A protein surface that mixes carboxylates with aliphatic side chains poses an awkward problem: a binder has to cover the greasy parts without stripping water from charges it cannot compensate. The largely helical site here, on a bacterial nucleotide pyrophosphohydrolase, was a surface of that kind, and the binder was a nanobody.

Target sequence: MKITKEAFNDLIQIERNAQDEKWGEQRHSDEKWLAIILEELGETAEAVLEKNDEALLAEAVQVAAVLQNWVTSRDFFFKTETDNREPHQ

Starting nanobody: QVQLVESGGGLVQAGGSLRLSCGASGTTSGIYFVGWYRQASGKQRELVASIWGGQKLLYADSVKGRFTISRDNAKNTVYLQMNSLKPEDTAVYYCKANSKIRSRHYQYWGQGTQVTVSS

The predicted pose of the binder on its target:
Amino acid sequence: MKITKEAFNDLIQIERNAQDEKWGEQRHSDEKWLAIILEELGETAEAVLEKNDEALLAEAVQVAAVLQNWVTSRDFFFKTETDNREPHQ
Amino acid sequence: QVQLVESGGGLVQAGGSLRLSCGASGTTSGIYFVGWYRQASGKQRELVASIWGGQKLLYADSVKGRFTISRDNAKNTVYLQMNSLKPEDTAVYYCKANSKIRSRHYQYWGQGTQVTVSS
Repeated sequence: MKITKEAFNDLIQIERNAQDEKWGEQRHSDEKWLAIILEELGETAEAVLEKNDEALLAEAVQVAAVLQNWVTSRDFFFKTETDNREPHQ
Repeated sequence: QVQLVESGGGLVQAGGSLRLSCGASGTTSGIYFVGWYRQASGKQRELVASIWGGQKLLYADSVKGRFTISRDNAKNTVYLQMNSLKPEDTAVYYCKANSKIRSRHYQYWGQGTQVTVSS
């Protein structure tokens, strides 16, 4: 069975709605969001190794849902001019 | 634990219809997938219809427009309405549920019900 772009997007939105119902608005640091995503990627890798396609699709949806939540839960401050100063170490 | 029991299989002429039922009992928390699989003699078991997240319906190309999966939450029952049946639909049909609890995935299978479509 092929999963279309539209079907995958629908599954992500269903998961996002369920998360909001269960947990409400989530607020985390960037570091915490990244840790949550890494956990879900680990579960995705396990599904791949076990050749469990239902789990693989479920975990892929979870990863995408967490990424969407992270991006939409914070403000972005896009630069309008070049700043080539060296970053702090 | 989830226990699944299928019913509604039988013998039907080509062009006919059947409705399969899958009753669920036990602990149903964490279920993210319910699906109907079929296995024809000498073939691999294949997914034909599924419900994801209790809402999104997905079908194999071979059954699109002929089969409809649905759910009755009050009865803890999932149905497969099979219309315009063909001899190629002859198989044992299985209900499956998948759950995730604390990062662990679990699978539950029904016993299967025979569907035979005569020409």

Residues are numbered sequentially along each chain, not by an antibody scheme. Every structure and verdict below came from computation, and none was measured. Each mutant was built on the best design so far and compared with it.

The first mutant had methionine in place of Phe33, a CDR1 residue that lay against the target's Glu54. In silico it ran about level with the starting design, which was retained. Methionine rested on the same glutamate, so an aromatic ring seemed unnecessary there.

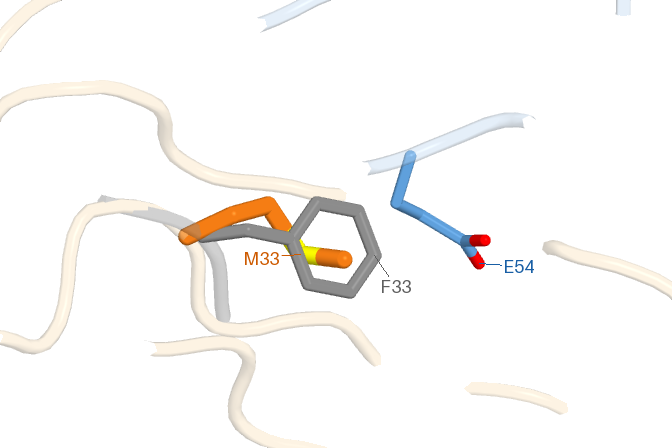
Methionine in place of Phe33 beside the target's Glu54, with the old side chain gray, the new one orange and target residues blue. The close-ups each come from a single predicted structure, whose polar contacts are dashed; the description keeps to bonds found in a majority of the models.

Next came proline in place of Leu58, in CDR2, where the leucine only grazed the target's Met1, Ile3 and Ala7. This mutant underperformed badly, and no reliable complex was predicted. Such light contacts hardly explained the loss, but proline lacks a backbone NH and may have disturbed the strand.

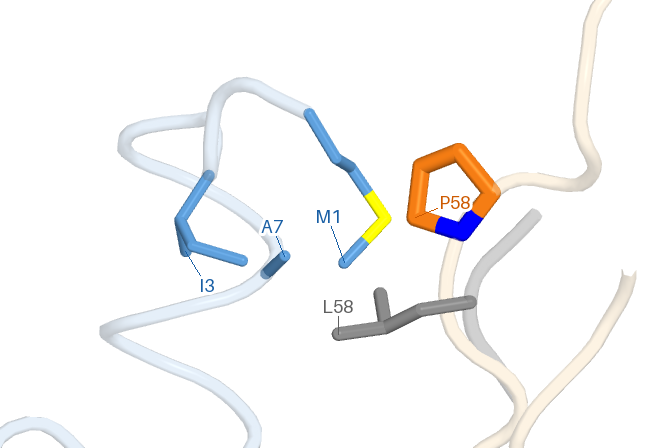
Proline in place of Leu58, near the target's Met1, Ile3 and Ala7.

One mutant put leucine in place of both Gln55 in CDR2 and His105 in CDR3. The glutamine had leaned on the target's Ile14, while the histidine had packed against its Ala55 and Glu59 and hydrogen-bonded to the latter. The pair underperformed by a wide margin, with no convincing binding mode. Leucine cannot make that hydrogen bond, though either mutation could have been responsible.

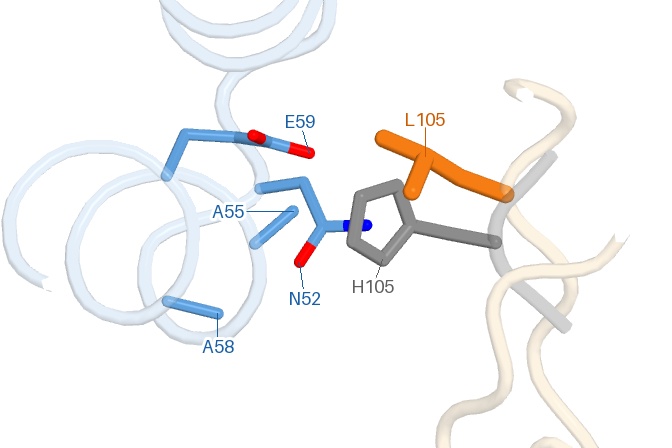
Leucine in place of His105, with the target's Asn52, Ala55, Ala58 and Glu59.

Glycine in place of Ser103 removed a CDR3 side chain from a position that hydrogen-bonded to the target's Glu43. The mutant outperformed the starting design in silico and became the best design so far. Gly103 hardly reached Glu43, so the contacts did not explain the gain. Perhaps glycine let the loop adopt a more comfortable backbone shape.

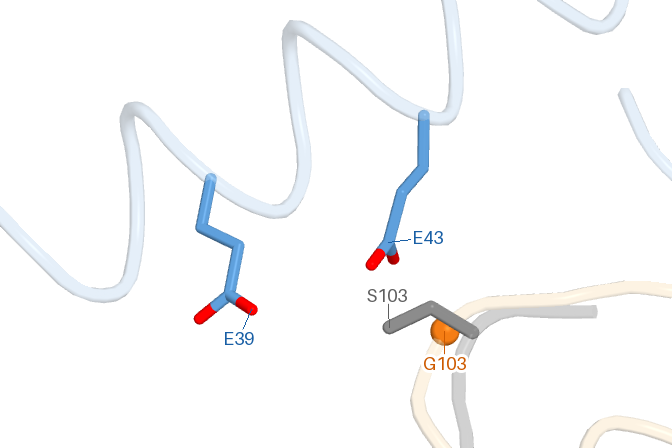
Glycine in place of Ser103, near the target's Glu39 and Glu43.

With Gly103 carried forward, aspartate was tried in place of Trp52, whose CDR2 indole covered the target's Leu11, Glu54 and Leu57. It underperformed severely, and the nanobody had no dependable placement. The likely trouble was trading a broad nonpolar face for a small negative charge beside leucines and a glutamate.

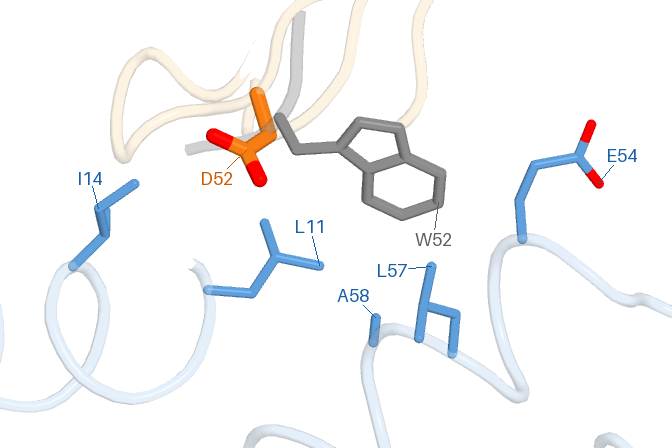
Aspartate in place of Trp52, laid onto the earlier design's pose, with the target's Leu11, Ile14, Glu54, Leu57 and Ala58.

Alanine in place of Leu58 was paired with glutamate in place of Lys100. The leucine by now packed against the target's Met1, and the CDR3 lysine formed salt bridges with its Glu40, Glu43 and Glu59. Heavy underperformance followed, without a trustworthy complex. Charge repulsion within that acidic cluster was a plausible cause, but the smaller residue at 58 may have contributed.

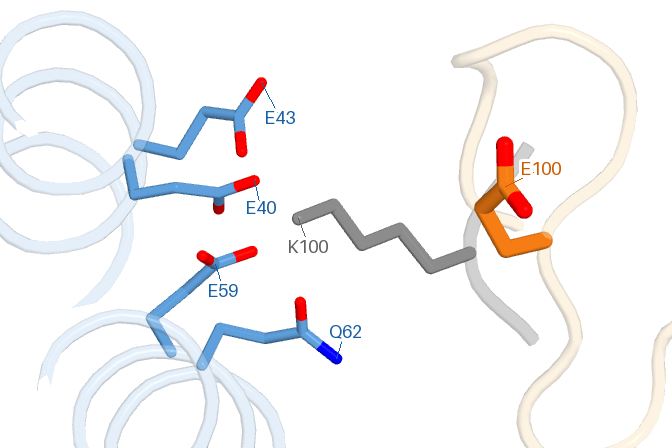
Glutamate in place of Lys100, laid onto the earlier design's pose, with the target's Glu40, Glu43, Glu59 and Gln62.

In CDR1, histidine went in place of Tyr32, which sat against the target's Ala58. This underperformed the best design so far. The histidine only brushed the alanine, suggesting that a smaller, more polar ring covered the methyl group less well.

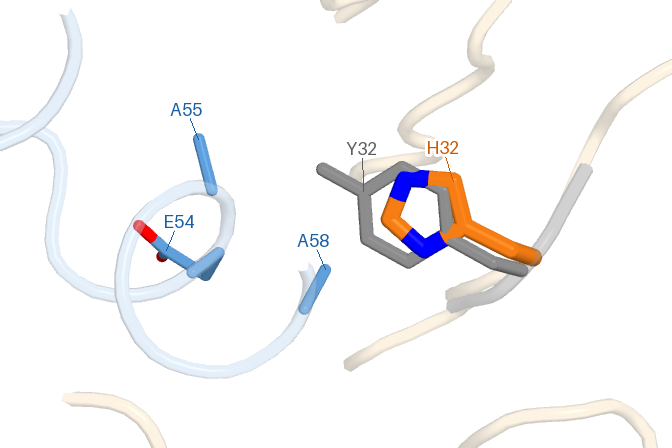
Histidine in place of Tyr32, with the target's Glu54, Ala55 and Ala58.

Another mutant combined lysine in place of Trp52 with threonine in place of Gln107. The tryptophan had spanned the target's Leu11, Glu54 and Leu57, whereas the CDR3 glutamine just skimmed its Asn52. In silico the combination underperformed greatly and yielded no credible pose. Together with the aspartate result, this suggested that neither charge could substitute for the indole, although the threonine was not tested alone.

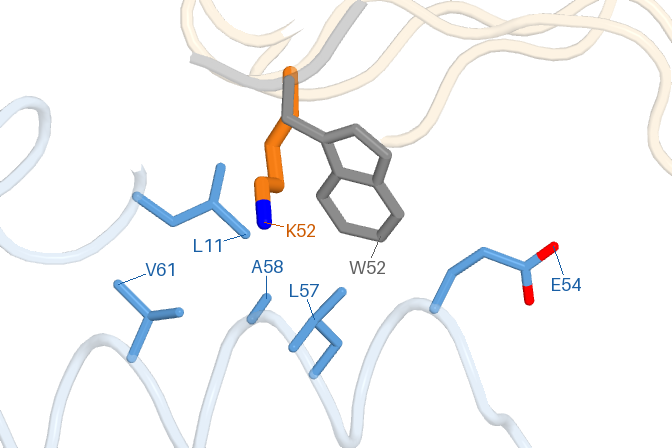
Lysine in place of Trp52, laid onto the earlier design's pose, with the target's Leu11, Glu54, Leu57, Ala58 and Val61.

Serine in place of Lys56 came with alanine in place of Gln107, the light contact with the target's Asn52. The CDR2 lysine had stretched across the target's Ala7, Asp10 and Leu11 and formed a salt bridge with Asp10. This mutant also underperformed sharply. Ser56 reached only Leu11, and Ala107 made no lasting contact. Lost coverage at 56 looked the likelier cause, but the mutations were not separated.

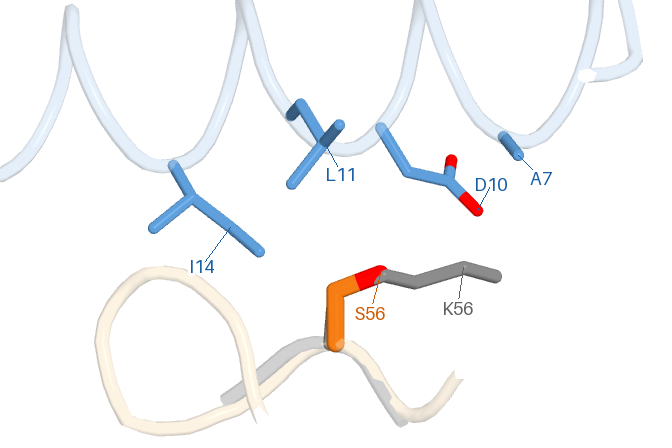
Serine in place of Lys56, with the target's Ala7, Asp10, Leu11 and Ile14.

Tyrosine in place of Lys56 then altered the same packing and salt bridge on its own. It roughly matched the best design so far and was not adopted. The tyrosine lay across the target's Ala7, Asp10, Leu11 and Ile14 and hydrogen-bonded to Asp10, while the nanobody's Leu58 lost its packing against the target's Met1. A positive charge therefore seemed optional, provided the side chain was long and had a polar tip.

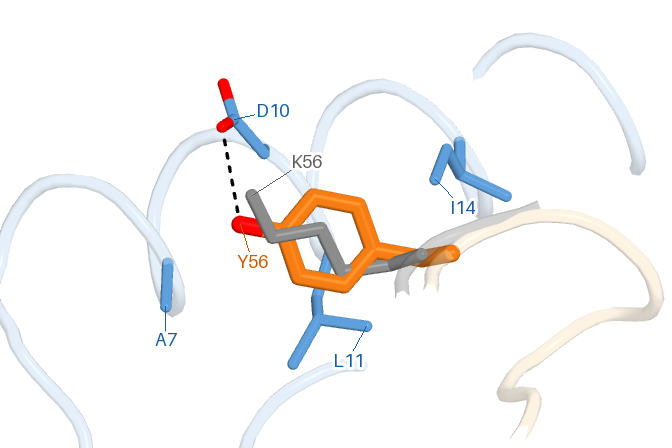
Tyrosine in place of Lys56, with the target's Ala7, Asp10, Leu11 and Ile14.

Tryptophan in place of His105 enlarged the ring that sat against the target's Ala55 and Glu59 and hydrogen-bonded to the glutamate. The result was marked underperformance in silico. Trp105 kept the hydrogen bond but packed against Ala55 and Ala58 instead, and the nanobody's Asn98 came to rest on the target's Glu54. These contacts did not obviously account for the drop, though the bulkier ring may have shifted CDR3.

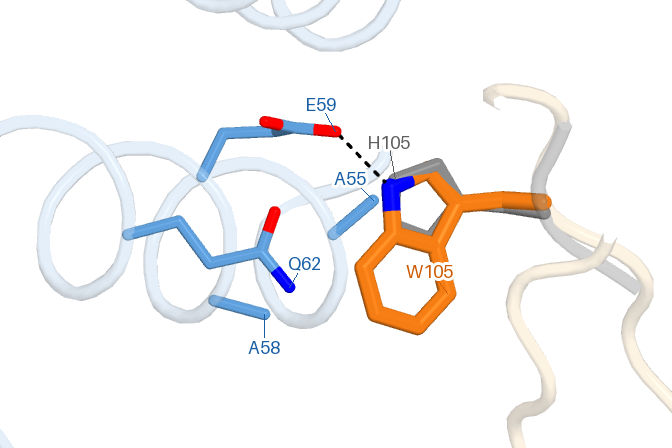
Tryptophan in place of His105, with the target's Ala55, Ala58, Glu59 and Gln62.

Histidine was then put in place of Lys100, the salt-bridge partner of the target's Glu40, Glu43 and Glu59. The mutant underperformed. His100 hydrogen-bonded to Glu43 and Glu59 but no longer engaged Glu40. Being shorter and mostly uncharged, it probably compensated the cluster less well than lysine had.

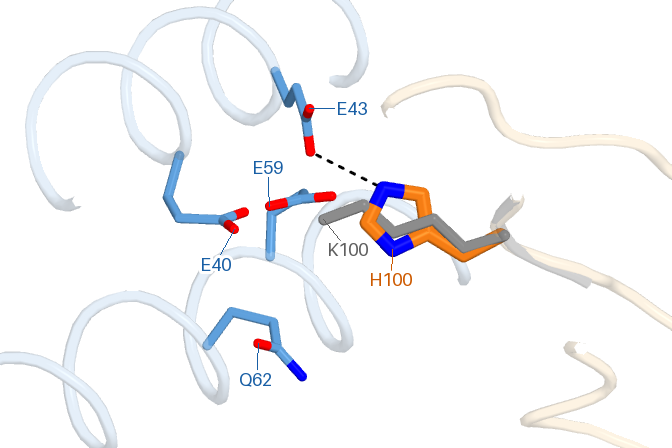
Histidine in place of Lys100, with the target's Glu40, Glu43, Glu59 and Gln62.

Tyrosine in place of Leu58 brought an aromatic ring to the position that rested on the target's Met1. It underperformed drastically, and the prediction settled on no firm pose. A hydroxyl may have been unwelcome in this nonpolar corner, although there was no reliable structure to confirm that.

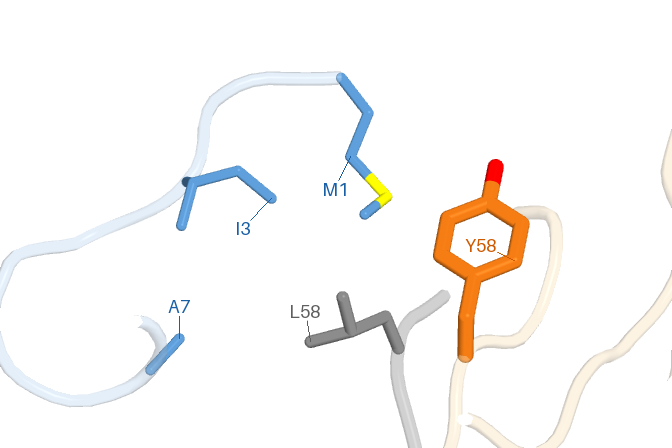
Tyrosine in place of Leu58, near the target's Met1, Ile3 and Ala7.

Serine in place of His105 shrank the residue that packed against the target's Ala55 and Glu59 and hydrogen-bonded to Glu59. Here too the mutant underperformed by a long way, with no believable complex. Since both smaller and larger hydrogen-bond donors had fared poorly, the position seemed to need histidine's particular size and shape.

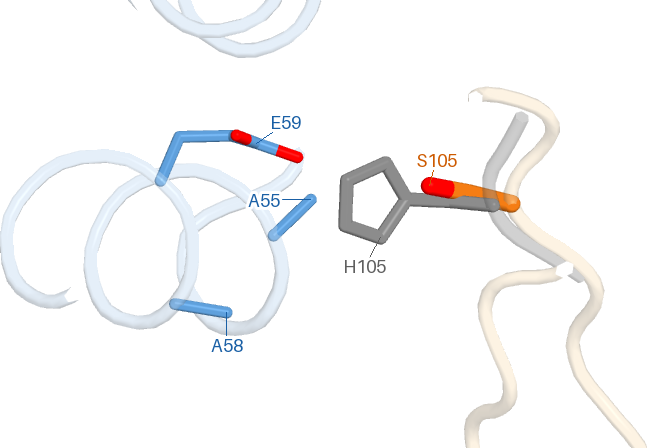
Serine in place of His105, with the target's Ala55, Ala58 and Glu59.

Methionine in place of Phe33, the ring lying against the target's Glu54, was tried again, now alongside Gly103. This time it outperformed the best design so far and was kept. Met33 itself scarcely met Glu54, but the nanobody's Asn98 gained a hydrogen bond to that glutamate and its Trp52 gained packing against the target's Ala58. The flexible side chain may have let its neighbors settle, a benefit that apparently depended on the background.

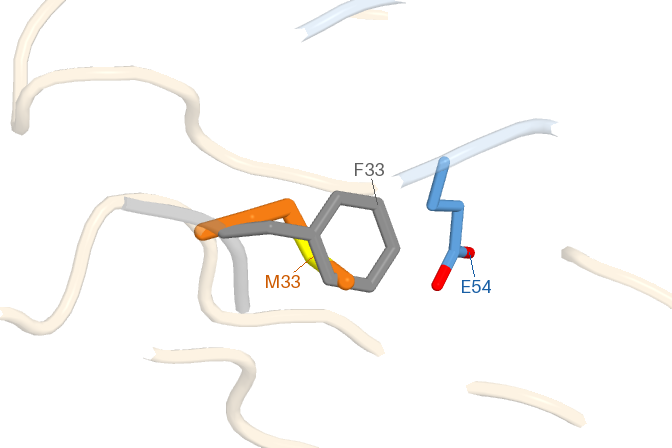
Methionine in place of Phe33, beside the target's Glu54.

On that design, aspartate in place of Trp52 was combined with alanine in place of Gly53. The tryptophan now covered the target's Leu11, Glu54, Leu57 and Ala58, and the adjacent CDR2 glycine made only glancing contact with its Ile14. The mutant underperformed enormously and had no well-defined pose. Aspartate alone had done much the same, so this said little about the alanine.

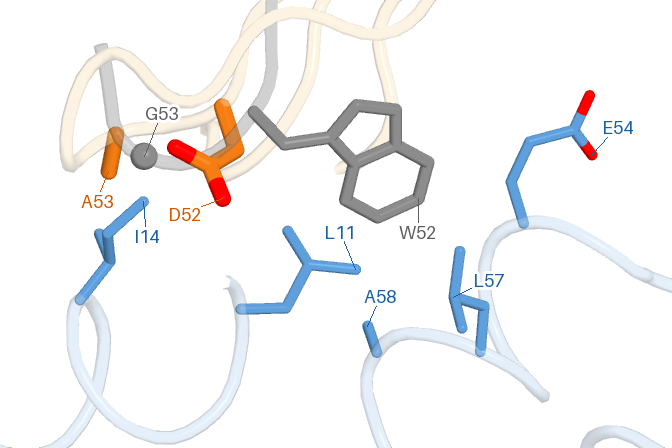
Aspartate in place of Trp52 and alanine in place of Gly53, with the target's Leu11, Ile14, Glu54, Leu57 and Ala58.

Leucine in place of Gly53 was paired with phenylalanine in place of Leu58. The glycine had been just within reach of the target's Ile14, and the old leucine had lain on its Met1. Together they outperformed the best design so far in silico, and both were carried forward. Leu53 packed against the target's Leu11, Ile14 and Glu15, while Phe58 spread over its Met1, Ile3, Ala7 and Leu11. Broader hydrophobic burial was the likely reason, though the credit could not be divided. The contrast with tyrosine at 58 fitted an unwelcome hydroxyl, but positions 33 and 53 also differed.

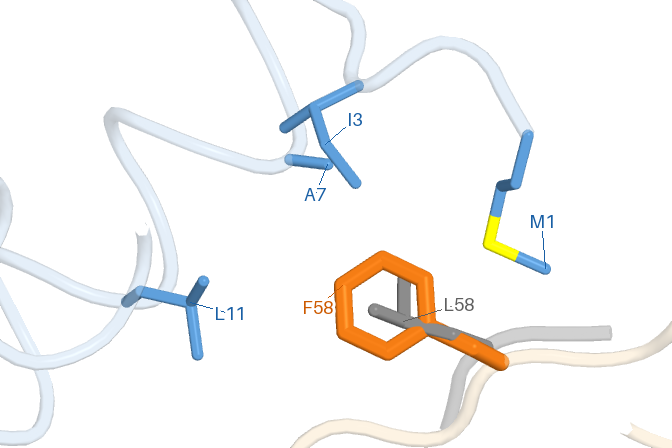
Phenylalanine in place of Leu58, with the target's Met1, Ile3, Ala7 and Leu11.

Lysine in place of Tyr32 was tested with phenylalanine in place of Tyr59. The former tyrosine had rested on the target's Ala58, and the latter, in CDR2, had only a faint contact with its Met1. This mutant underperformed steeply, leaving the binding mode unresolved. Losing the ring at 32 would fit the earlier histidine result, but an effect from position 59 could not be excluded.

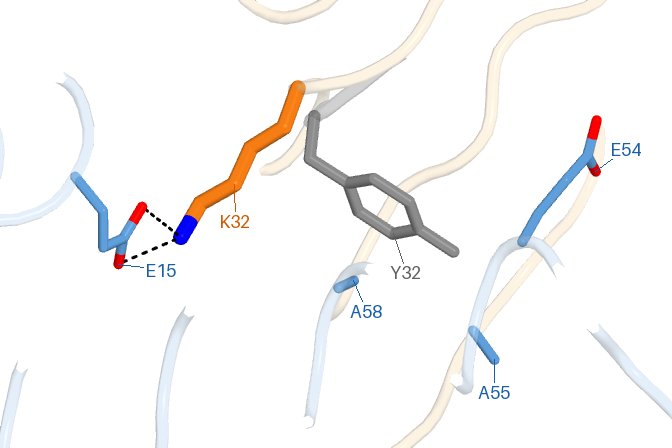
Lysine in place of Tyr32, with the target's Glu15, Glu54, Ala55 and Ala58.

Asparagine in place of Leu53 put a polar side chain of similar size where leucine had met the target's Leu11, Ile14 and Glu15. It underperformed, so the leucine stayed. Asn53 packed only against Ile14, although the nanobody's Met33 came back onto the target's Glu54. This supported the idea that nonpolar bulk at 53 made its own contribution.

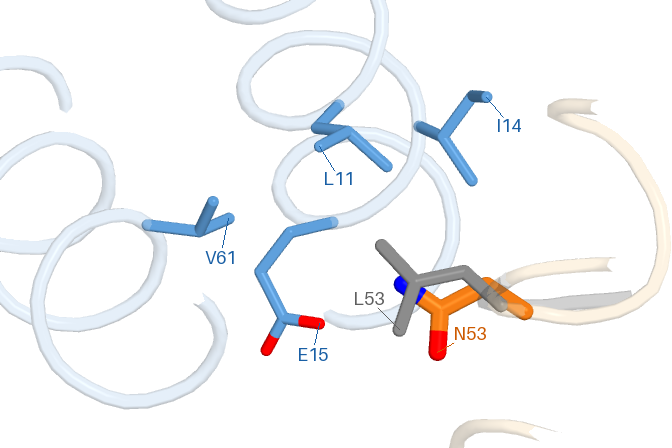
Asparagine in place of Leu53, with the target's Leu11, Ile14, Glu15 and Val61.

The best design overall carried Met33, Leu53, Phe58 and Gly103. It far outperformed the starting nanobody in silico, and its interface was predicted with confidence.

Final nanobody: QVQLVESGGGLVQAGGSLRLSCGASGTTSGIYMVGWYRQASGKQRELVASIWLGQKLFYADSVKGRFTISRDNAKNTVYLQMNSLKPEDTAVYYCKANSKIRGRHYQYWGQGTQVTVSS

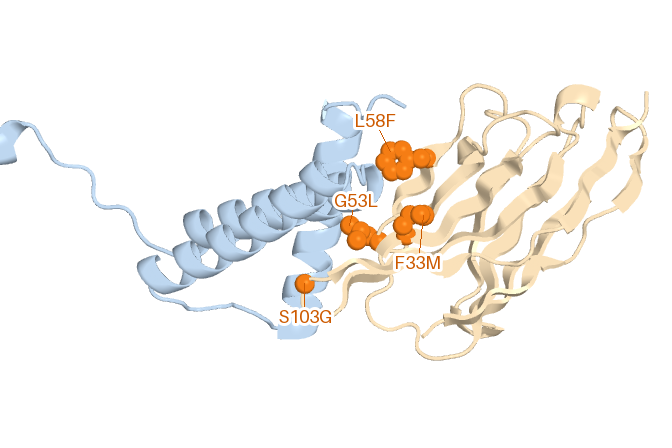
The whole final complex, with the target pale blue, the nanobody pale orange and the side chains that differ from the start as orange spheres.

On the target's nonpolar patch, running from Met1 through Leu11 and Ile14 to Leu57 and Ala58, the predictions favored broad hydrophobic coverage. In the nanobody that meant tryptophan at 52, leucine at 53 together with phenylalanine at 58, and tyrosine at 32. Position 56 was best served by a long side chain with a polar tip for the target's Asp10, either lysine or tyrosine.

Against the acidic part, they favored the nanobody's Lys100 among the target's Glu40, Glu43 and Glu59, and its His105 against Glu59. The target's Glu54 was met by the nanobody's Tyr37, Lys96 and Asn98, of which none was varied. Glycine at 103 and, in its company, methionine at 33 were preferred despite making little direct contact. The predictions argued against a charge at 52, asparagine at 53, proline or tyrosine at 58, a smaller ring at 32, giving up the positive charge at 100, and either enlarging or shrinking His105.